# Side-chain swaps in a nanobody against a Nocardia Hsp90 activator homologue

The target is the Activator of Hsp90 ATPase homologue 1/2-like C-terminal domain-containing protein from Nocardia.

Target sequence: MPTPTGAITPTPDGRDLVITRSLGLPIEEVWARLTDPHLTAGWYGTWEGEAGTGNSIRVQLRFEEGEPWTGMNIDECTPPIHLALSSTDQIGVWRLEVTLLDTGAATEVRLVHHLTSEYQLAEIPQIGPGWEYYADMFVAACTHTERPDFADYYPAMSGYYAQRAS

Starting nanobody, numbered sequentially along its chain: AVQLQASGGGFVQPGGSLRLSCAASGFTSEIAGMGWFRQAPGKEREFVSYIDRVVDRTYYEDSVKGRFTISRDNSKNTVYLQMNSLRAEDTATYYCAARKSEGSRWFLSLYWGQGTQVTVSS

Predicted structure:
């Protein structure tokens, strides 16, 4: 059974949800798994469009019901260290950042979800387990190990995140 | 699938009260929480209130705190929004929404009911 790891940190505009993983792989290999659409298909979903800062892409969320396509803006992309994305749905804007750090022995992956809408703040007990799942999907893809099962994350981790959201 | 039926809207004077109801039917065992959103003409749909069944907590948008109270019945298939001290800016179509627990990882898992109109006018 996986154990929740994420942190909820106050910000001027809301809260940041922060999840970190460490991978014993070169930073360029981790970056490729994060950004190559053939590789992202294995943990999140493939994507189409032009890469690079300022462009918009379409991502297929292959591990969501119906495998829907959603649009994302690439707000910043500095290979191999930083990717900032945003997406808008009916009730708000999702703002995400991923940072890679070469620690010498490993690559540290830091995911931040900037939670600025009232609905997203109320949904931290759902959003947190979701990101724990996708972080472990990413690790499994990078290490060629068995994929996590979402049933082990939600609702099991909801209490952890609800406590930190108070 | 889950079906949501909202009711209880109407016309009320400023300072008045209304109580909205939202009854869920269908595969209701999959509901992890229920809440209310509202949309005024020409504005984006906004969060009002939510009650999470999994962690047993209530949430409110800042402008309604202290005036609105969300609650649920013993079956947890019906939620209520008690709206007190109503103001003109509360005028909107109010939508009930439900979050699915199983298989749901994203906000795309919300089920929406048809709206009920709330009009606050002198």
């Amino acid at each position: 059974m996986p154990t929740p790891t994420g942190a909820i940190t106050p910000t001027p505009d809301g809260r940041d949800l922060v999840i970190t993983r460490s991978l014993g792989l070169p930073i360029e290999e981790v970056w490729a798994r994060l950004t190559d659409p053939h590789l992202t298909a294995g943990w999140y979903g493939t994507w189409e469009g032009e890469a690079g800062t300022g462009n918009s892409i379409r991502v297929q969320l292959r591990f969501e019901e119906g495998e829907p396509w959603t649009g994302m803006n690439i707000d910043e992309c500095t290979p191999p260290i930083h990717l900032a994305l945003s997406s808008t749905d009916q009730i708000g804007v999702w703002r995400l950042e991923v940072t890679l750090l070469d620690t010498g022995a490993a690559t540290e992956v830091r995911l931040v979800h900037h939670l600025t809408s009232e609905y997203q703040l109320a949904e931290i007990p759902q959003i947190g387990p979701g990101w724990e799942y996708y972080a472990d999907m990413f690790v499994a893809a990078c290490t060629h190990t068995e994929r996590p099962d979402f049933a082990d994350y939600y609702p099991a981790m909801s209490g952890y995140y609800a406590q930190r959201a108070s | 699938a889950v079906q949501l039926q909202a009711s209880g809207g109407g016309f009320v004077q400023p300072g008045g009260s209304l109580r909205l109801s939202c009854a869920a039917s269908g595969f209701t065992s999959e509901i992890a929480g229920m809440g209310w959103f509202r949309q005024a003409p020409g504005k984006e749909r906004e969060f009002v209130s939510y009650i999470d069944r999994v962690v047993d907590r209530t949430y409110y948008e800042d402008s309604v705190k202290g005036r609105f109270t969300i609650s649920r019945d013993n079956s947890k298939n019906t939620v209520y929004l008690q709206m007190n001290s109503l103001r003109a800016e509360d005028t909107a179509t109010y939508y009930c929404a439900a979050r699915k627990s199983e298989g749901s990882r994203w906000f795309l898992s919300l089920y929406w009911g048809q709206g009920t109109q709330v009009t606050v006018s002198s």

All structures and binding effects described here come from prediction, and none has been measured.

Trial 1. The binder takes two swaps in its CDR3 loop, K to D at position 100 and W to F at position 106. K100 forms a salt bridge with target E65, and W106 lies against target Y44, W131 and Y134. The modelled interface improves, and this variant becomes the working design. D100 has no lasting partner, while the smaller ring of F106 meets target W94 and W131. The salt bridge is apparently dispensable, but the contacts do not explain the gain or show which swap supplies it.

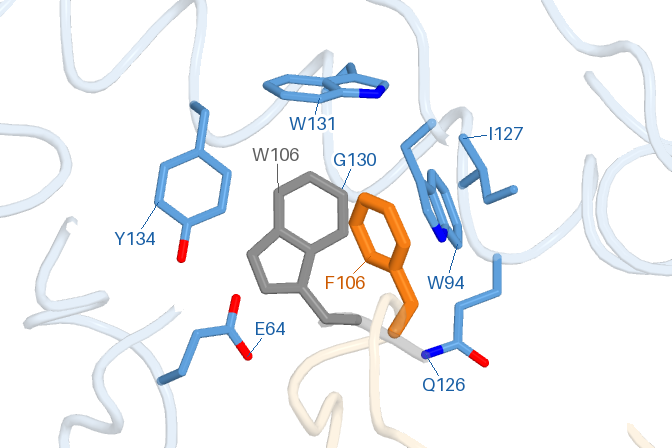
W to F at position 106 near target W94, W131 and Y134, with the old side chain gray, the new one orange and target residues blue. Each close-up shows one of several predicted models, with close polar atoms joined by dashes; only those that persist from model to model count as bonds in the text.

Trial 2. The swaps are Y to N at position 59, which rests on target A122, and L to F at position 110, which rests on target Y119. Together they are predicted to diminish binding and are dropped. N59 adds a hydrogen bond to target E123 and F110 reaches target I91, but the binder shifts. Its Y50 loses a hydrogen bond to target E123, and its V55 leaves target P125 and S158. These losses may outweigh the new contacts.

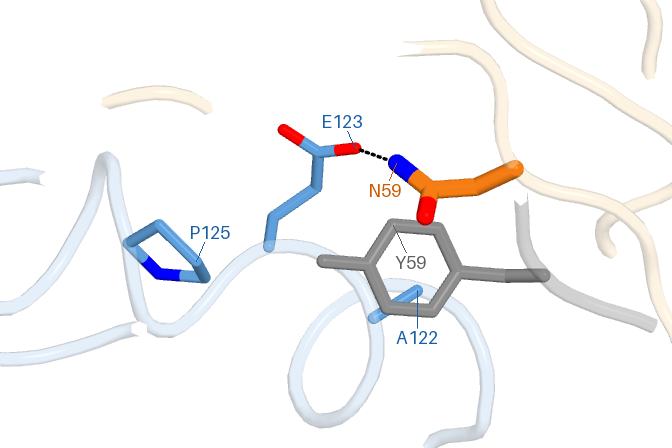
Y to N at position 59, beside target A122, E123 and P125.

Trial 3. S to T at position 104 accompanies R to L at position 105. S104 only grazes target E64 and Q126, while R105 leans on E64 and bonds to it through the backbone. Predicted binding is about unchanged, so the working design stays. L105 keeps those contacts and adds target Y133, Y134 and F150, and the T104 backbone bonds to target Q126. More contacts do not necessarily make a better design.

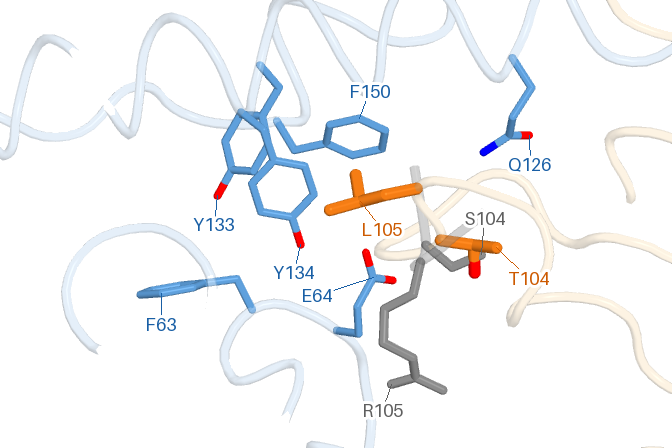
S to T at position 104 and R to L at position 105 near target E64, Q126 and F150, with the old binder laid onto the new pose.

Trial 4. Next come Y to Q at position 50 and R to Y at position 99. Y50 touches target Y119 and hydrogen-bonds to target E123. R99 forms a salt bridge with that same glutamate and hydrogen-bonds to target Q126 and Y154. The pair is expected to hurt badly and is discarded. The variant cannot be placed reliably on the target, plausibly because two partners of E123 change at once.

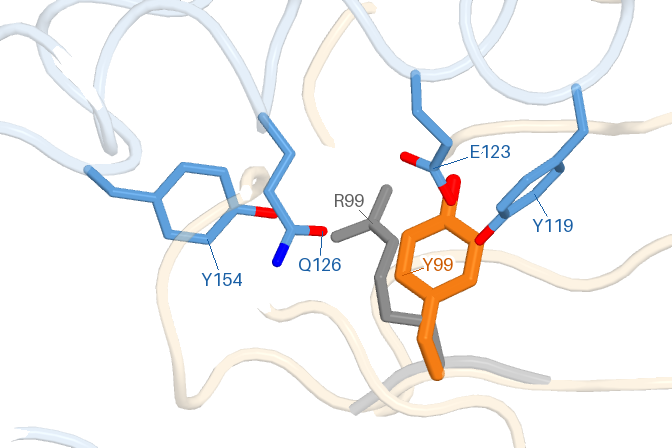
R to Y at position 99 near target E123, Q126 and Y154, with the variant laid onto the earlier design's pose.

Trial 5. This trial makes S to Y at position 104 and R to V at position 105, where the serine skims target E64 and Q126 and the arginine contacts E64. The modelled interface holds roughly level, and neither swap is kept. Y104 lies against target E64 and makes a backbone hydrogen bond to Q126, while V105 only brushes target Q126 and I127. Both positions seem to accept quite different side chains.

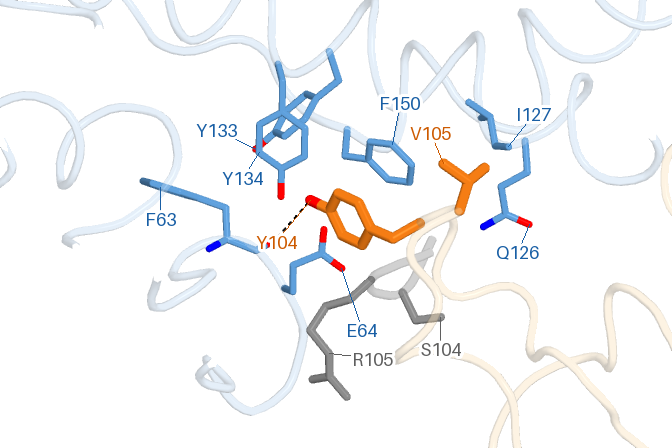
S to Y at position 104 and R to V at position 105 near target E64, Q126 and I127, with the old binder laid onto the new pose.

Trial 6. F to Y at position 106 is paired with L to F at position 110. F106 contacts target W94 and W131, and L110 contacts target Y119. The modelled interface deteriorates sharply, leaving the working design in place. No dependable pose emerges. A hydroxyl could be costly to bury among aromatic rings, but F110 also featured in the setback of trial 2, so either swap may be responsible.

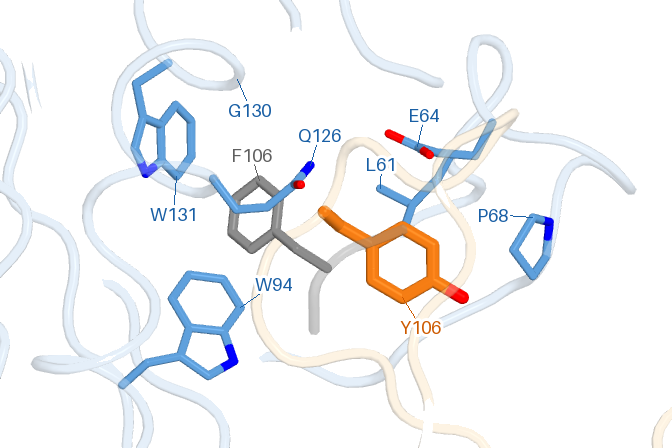
F to Y at position 106, near target W94, G130 and W131.

Trial 7. The binder receives R to Q at position 99 and G to A at position 103. R99 bonds to target E123, Q126 and Y154, whereas G103 hardly reaches Y154. These swaps are predicted to diminish binding greatly and are set aside. The binder's placement is too uncertain to read contacts from. Glutamine can hydrogen-bond but has no charge, so the missing salt bridge is a reasonable suspect.

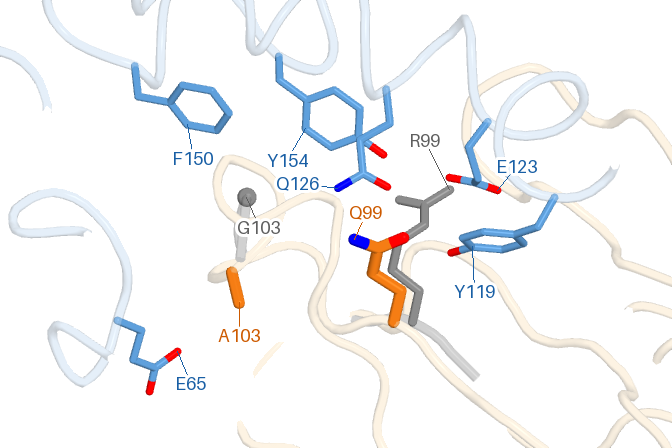
R to Q at position 99 and G to A at position 103, with target E123, Q126 and Y154.

Trial 8. Here the swaps are R to H at position 99 and G to F at position 103, replacing the arginine paired with target E123 and the glycine near target Y154. A large loss of binding is predicted, and the working design stands. H99 still touches target Q126 but makes none of the arginine's bonds. F103 meets target E65, and binder F106 gains target Y134. The added packing apparently cannot replace the polar network.

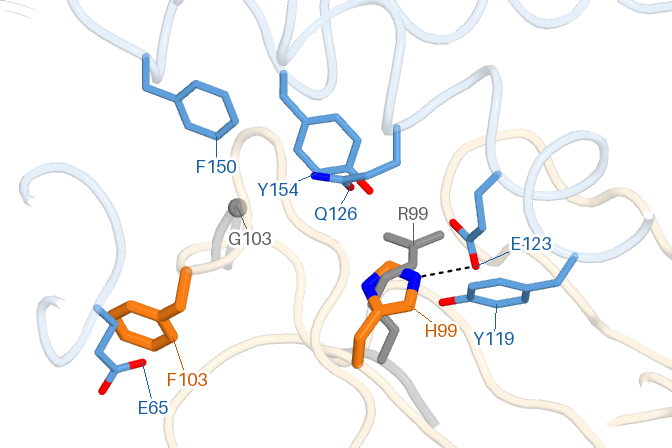
R to H at position 99 and G to F at position 103, with target E65, E123 and Q126.

Trial 9. R to I at position 99 comes with G to D at position 103. The arginine engages target E123, Q126 and Y154, and the glycine just grazes Y154. The combination is expected to hurt severely and is not kept. It yields no trustworthy pose. Isoleucine offers a glutamate no polar partner, and aspartate may add repulsion near an already acidic surface.

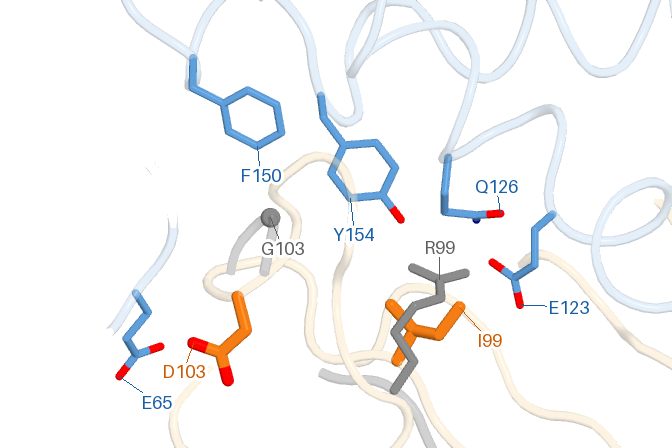
R to I at position 99 and G to D at position 103, with target E65, E123 and Y154.

Trial 10. The swaps are D to F at position 52 and R to K at position 99. Both old residues lie by target E123, D52 as a like charge and R99 as a salt-bridge partner. Predicted binding falls steeply, so both are restored. The complex again has no reliable arrangement. Lysine keeps the charge, which hints that arginine's reach and multiple hydrogen-bond donors matter, though the bulky F52 could also be at fault.

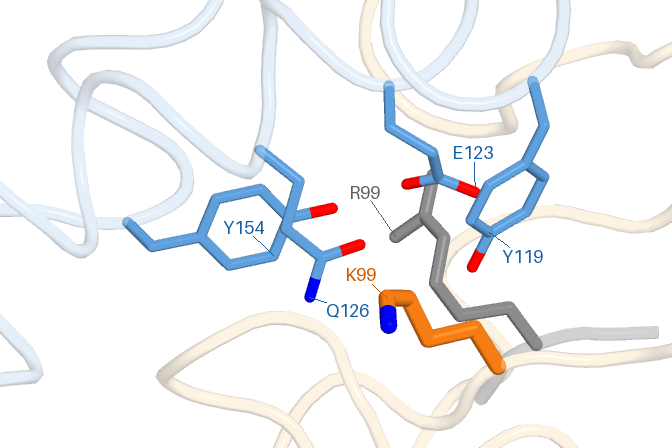
R to K at position 99, near target E123, Q126 and Y154.

Trial 11. Two neighbours change, F to G at position 106 and F to L at position 107. Both rings touch target W94, and F106 also touches target W131. The expected effect is about neutral, and the working design keeps its rings. The G106 backbone bonds to target E64, L107 settles on target L61, and binder R45 gains a hydrogen bond to target Q90. The loop may compensate for lost bulk by rearranging.

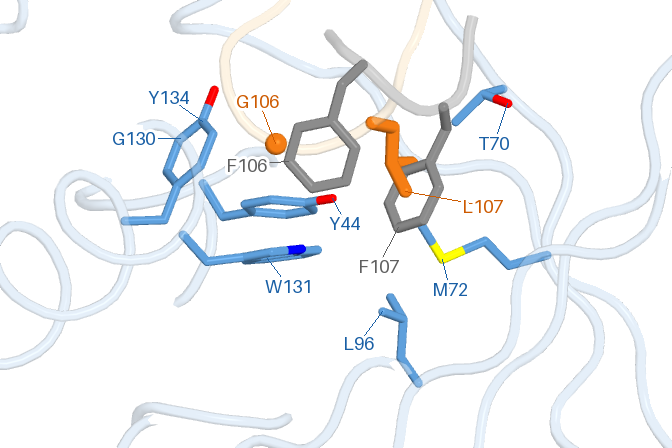
F to G at position 106 and F to L at position 107 near target Y44, W131 and Y134, with the old binder laid onto the new pose.

Trial 12. R to I at position 57 joins F to L at position 107. R57 hydrogen-bonds to the backbone of target A162, and F107 sits against target W94. The modelled interface deteriorates, and the variant is dropped. L107 retains that contact, but I57 scarcely reaches target A162, and binder R105 stops packing against target E64. Since L107 was tolerated in trial 11, isoleucine at 57 may be the poorer fit, although neither swap is tested alone.

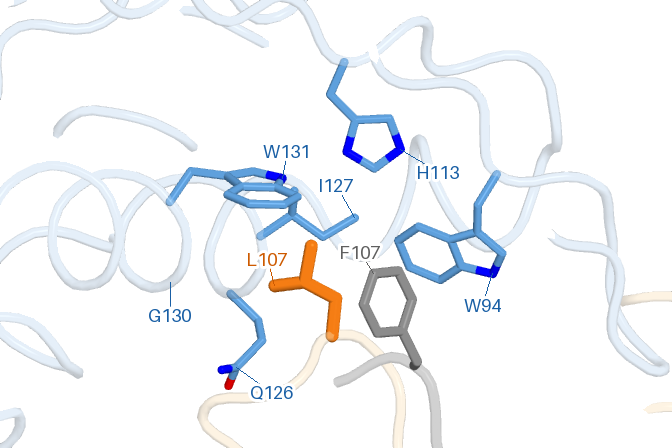
F to L at position 107 near target W94, I127 and W131, with the old binder laid onto the new pose.

Trial 13. The binder takes D to N at position 52 and G to S at position 103. D52 holds its negative charge near target E123, and G103 lightly touches target Y154. The pair is predicted to boost binding greatly, and both swaps enter the working design. N52 hydrogen-bonds to target E123 and the backbone of A122, and binder D62 no longer sits close to target E118. S103 has no steady partner. The likelier contributor is therefore N52, whose amide turns repulsion into hydrogen bonding with almost no change in size.

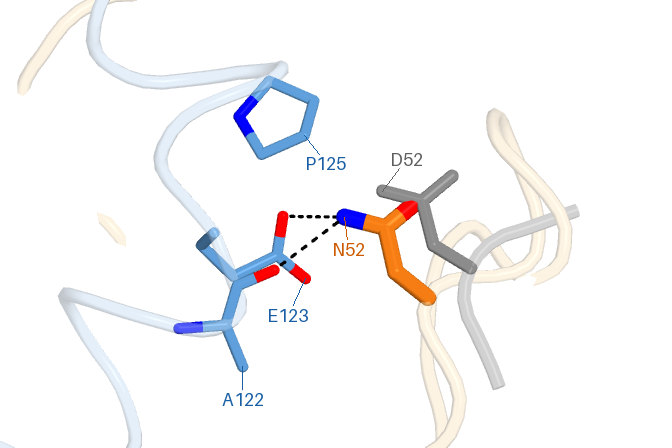
D to N at position 52, beside target A122, E123 and P125.

Trial 14. This trial combines R to S at position 57 with F to I at position 107. R57 bonds to the backbone of target A162, and F107 now rests on target L61. Little changes in predicted binding, and neither swap is adopted. S57 lets go of the target, I107 contacts target L61, E64 and P68, and binder W112 gains a hydrogen bond to target Q90. The bond from R57 thus appears dispensable, or at least replaceable.

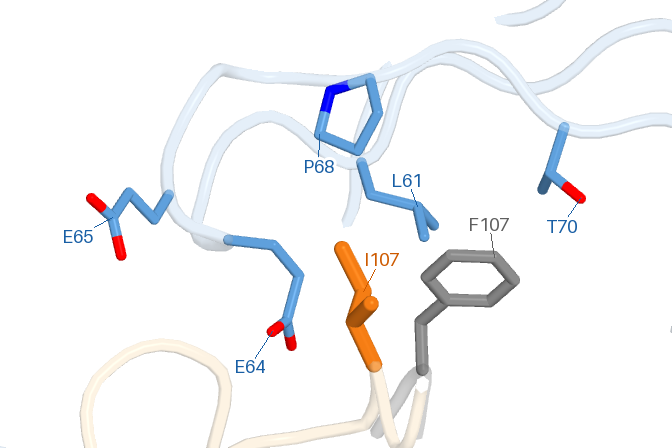
F to I at position 107, among target L61, E64 and P68.

Trial 15. The swaps are Y to K at position 59, which lies on target A122, and S to I at position 104, which now hydrogen-bonds to target E64. They are expected to hurt and are left out. K59 gains a salt bridge with target E118, and I104 bonds to target E64 through its backbone, but binder N52 loses its bond to target A122. As in trial 2, replacing Y59 coincides with a lost hydrogen bond nearby, so this tyrosine may help seat the CDR2 loop.

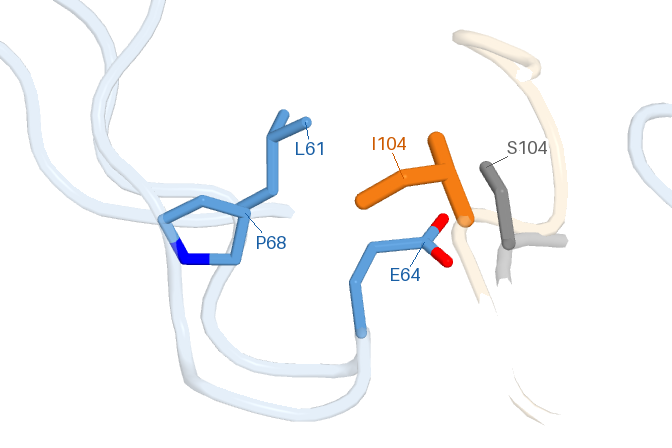
S to I at position 104, near target L61, E64 and P68.

Trial 16. R to K at position 105 is tried with F to W at position 106. R105 contacts target E64, Y133 and F150, while F106 lies against target Y44, W131 and Y134. The modelled interface is about as good as before, so the working design is unchanged. K105 bonds to target F63, E64 and Q126, and W106 extends to target M72, W94 and L96. The larger ring touches more without evident benefit, suggesting that bulk is not what this patch lacks.

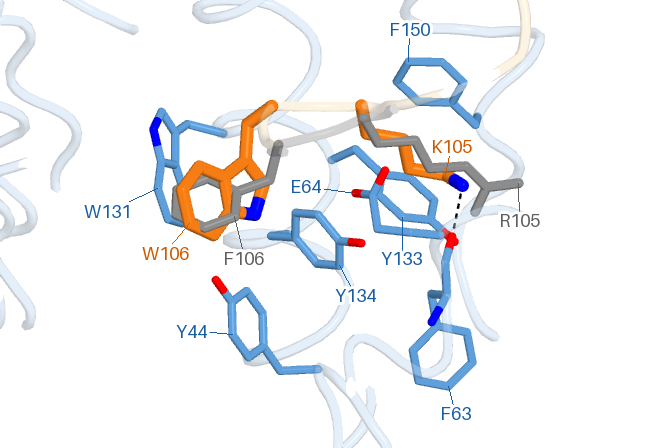
R to K at position 105 and F to W at position 106, with target Y44, F63, W131 and Y134.

Trial 17. The binder receives E to A at position 102 and F to L at position 106. E102 sits near the like-charged target E65, and F106 touches target Y44, W131 and Y134. The swaps are expected to help, and both are carried forward. A102 only brushes target E65. L106 fits against target I127, G130, W131 and Y134, and its backbone bonds to target E64. Relief of repulsion and a better fit against the helix are both plausible, and their shares cannot be separated.

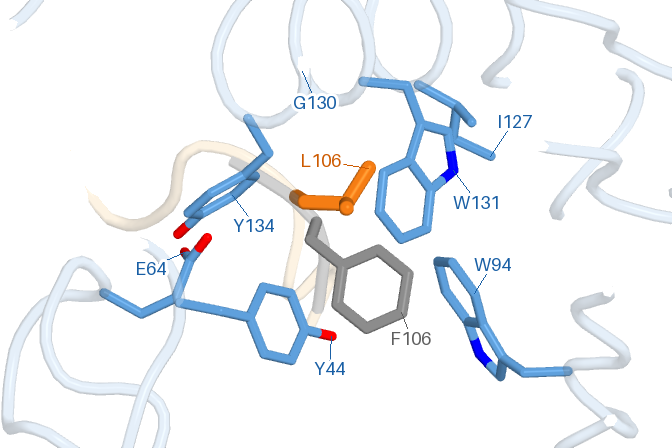
F to L at position 106, with target I127, G130, W131 and Y134.

Trial 18. Y to R at position 50 is paired with R to K at position 99. Y50 lies against target Y119, A122 and E123, hydrogen-bonding to the glutamate, and R99 bonds to target E123 and Q126. The modelled interface deteriorates greatly, and the swaps are rejected. R50 forms a salt bridge with target E123, but K99 merely grazes target Q126 and binder N52 loses both its hydrogen bonds. The site seems to need a particular geometry that positive charge alone does not supply.

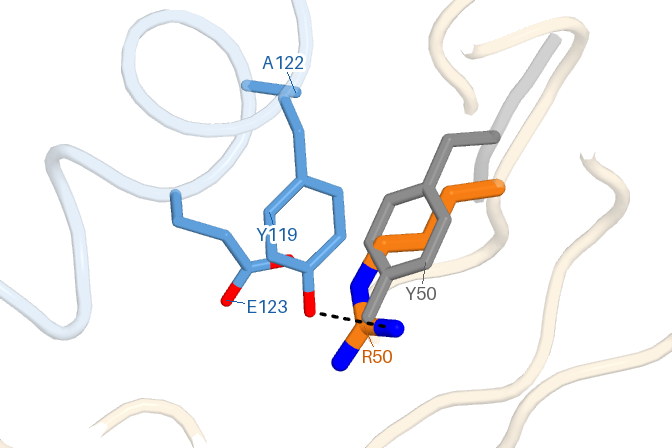
Y to R at position 50, beside target Y119, A122 and E123.

The best design overall is the one from trial 17, with a confidently modelled interface and far better predicted binding than the start. It differs from the start in carrying N52, D100, A102, S103 and L106.

Final sequence: AVQLQASGGGFVQPGGSLRLSCAASGFTSEIAGMGWFRQAPGKEREFVSYINRVVDRTYYEDSVKGRFTISRDNSKNTVYLQMNSLRAEDTATYYCAARDSASSRLFLSLYWGQGTQVTVSS

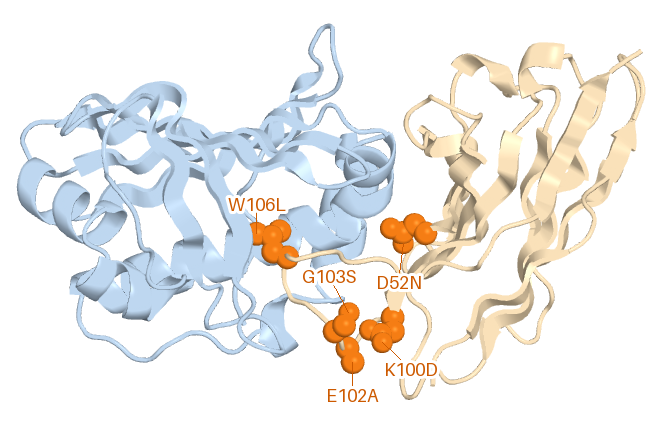
The whole final complex, with the target pale blue, the binder pale orange and the side chains that differ from the start as orange spheres.

The predictions favor, above all, a precise polar network around target E123: tyrosine at binder position 50, a neutral amide at 52, and arginine at 99, which also bonds to target Q126. Every variant lacking R99 fares far worse, even with lysine, although each also carries a second swap. Acidic side chains close to target E123 or E65 appear unwelcome, which favors N52 and A102.

Around this network, the favored design keeps nonpolar packing. Binder F37, F47, L108 and L110 gather on target Y119, binder F37 and W112 meet target I91, and binder V55 and Y59 rest on target P125 and A122 respectively. Leucine at binder position 106 suits the target helix around W131. Positions 104 to 107 nevertheless tolerate considerable variety, perhaps because many of their hydrogen bonds to target E64 and Q126 use the binder's backbone.

The predictions argue against replacing binder R99 or Y50 and, more tentatively, against replacing Y59, enlarging L110 to phenylalanine or putting tyrosine at 106. They also disfavor gaining a salt bridge or extra packing at the cost of the hydrogen bonds to target A122 and E123.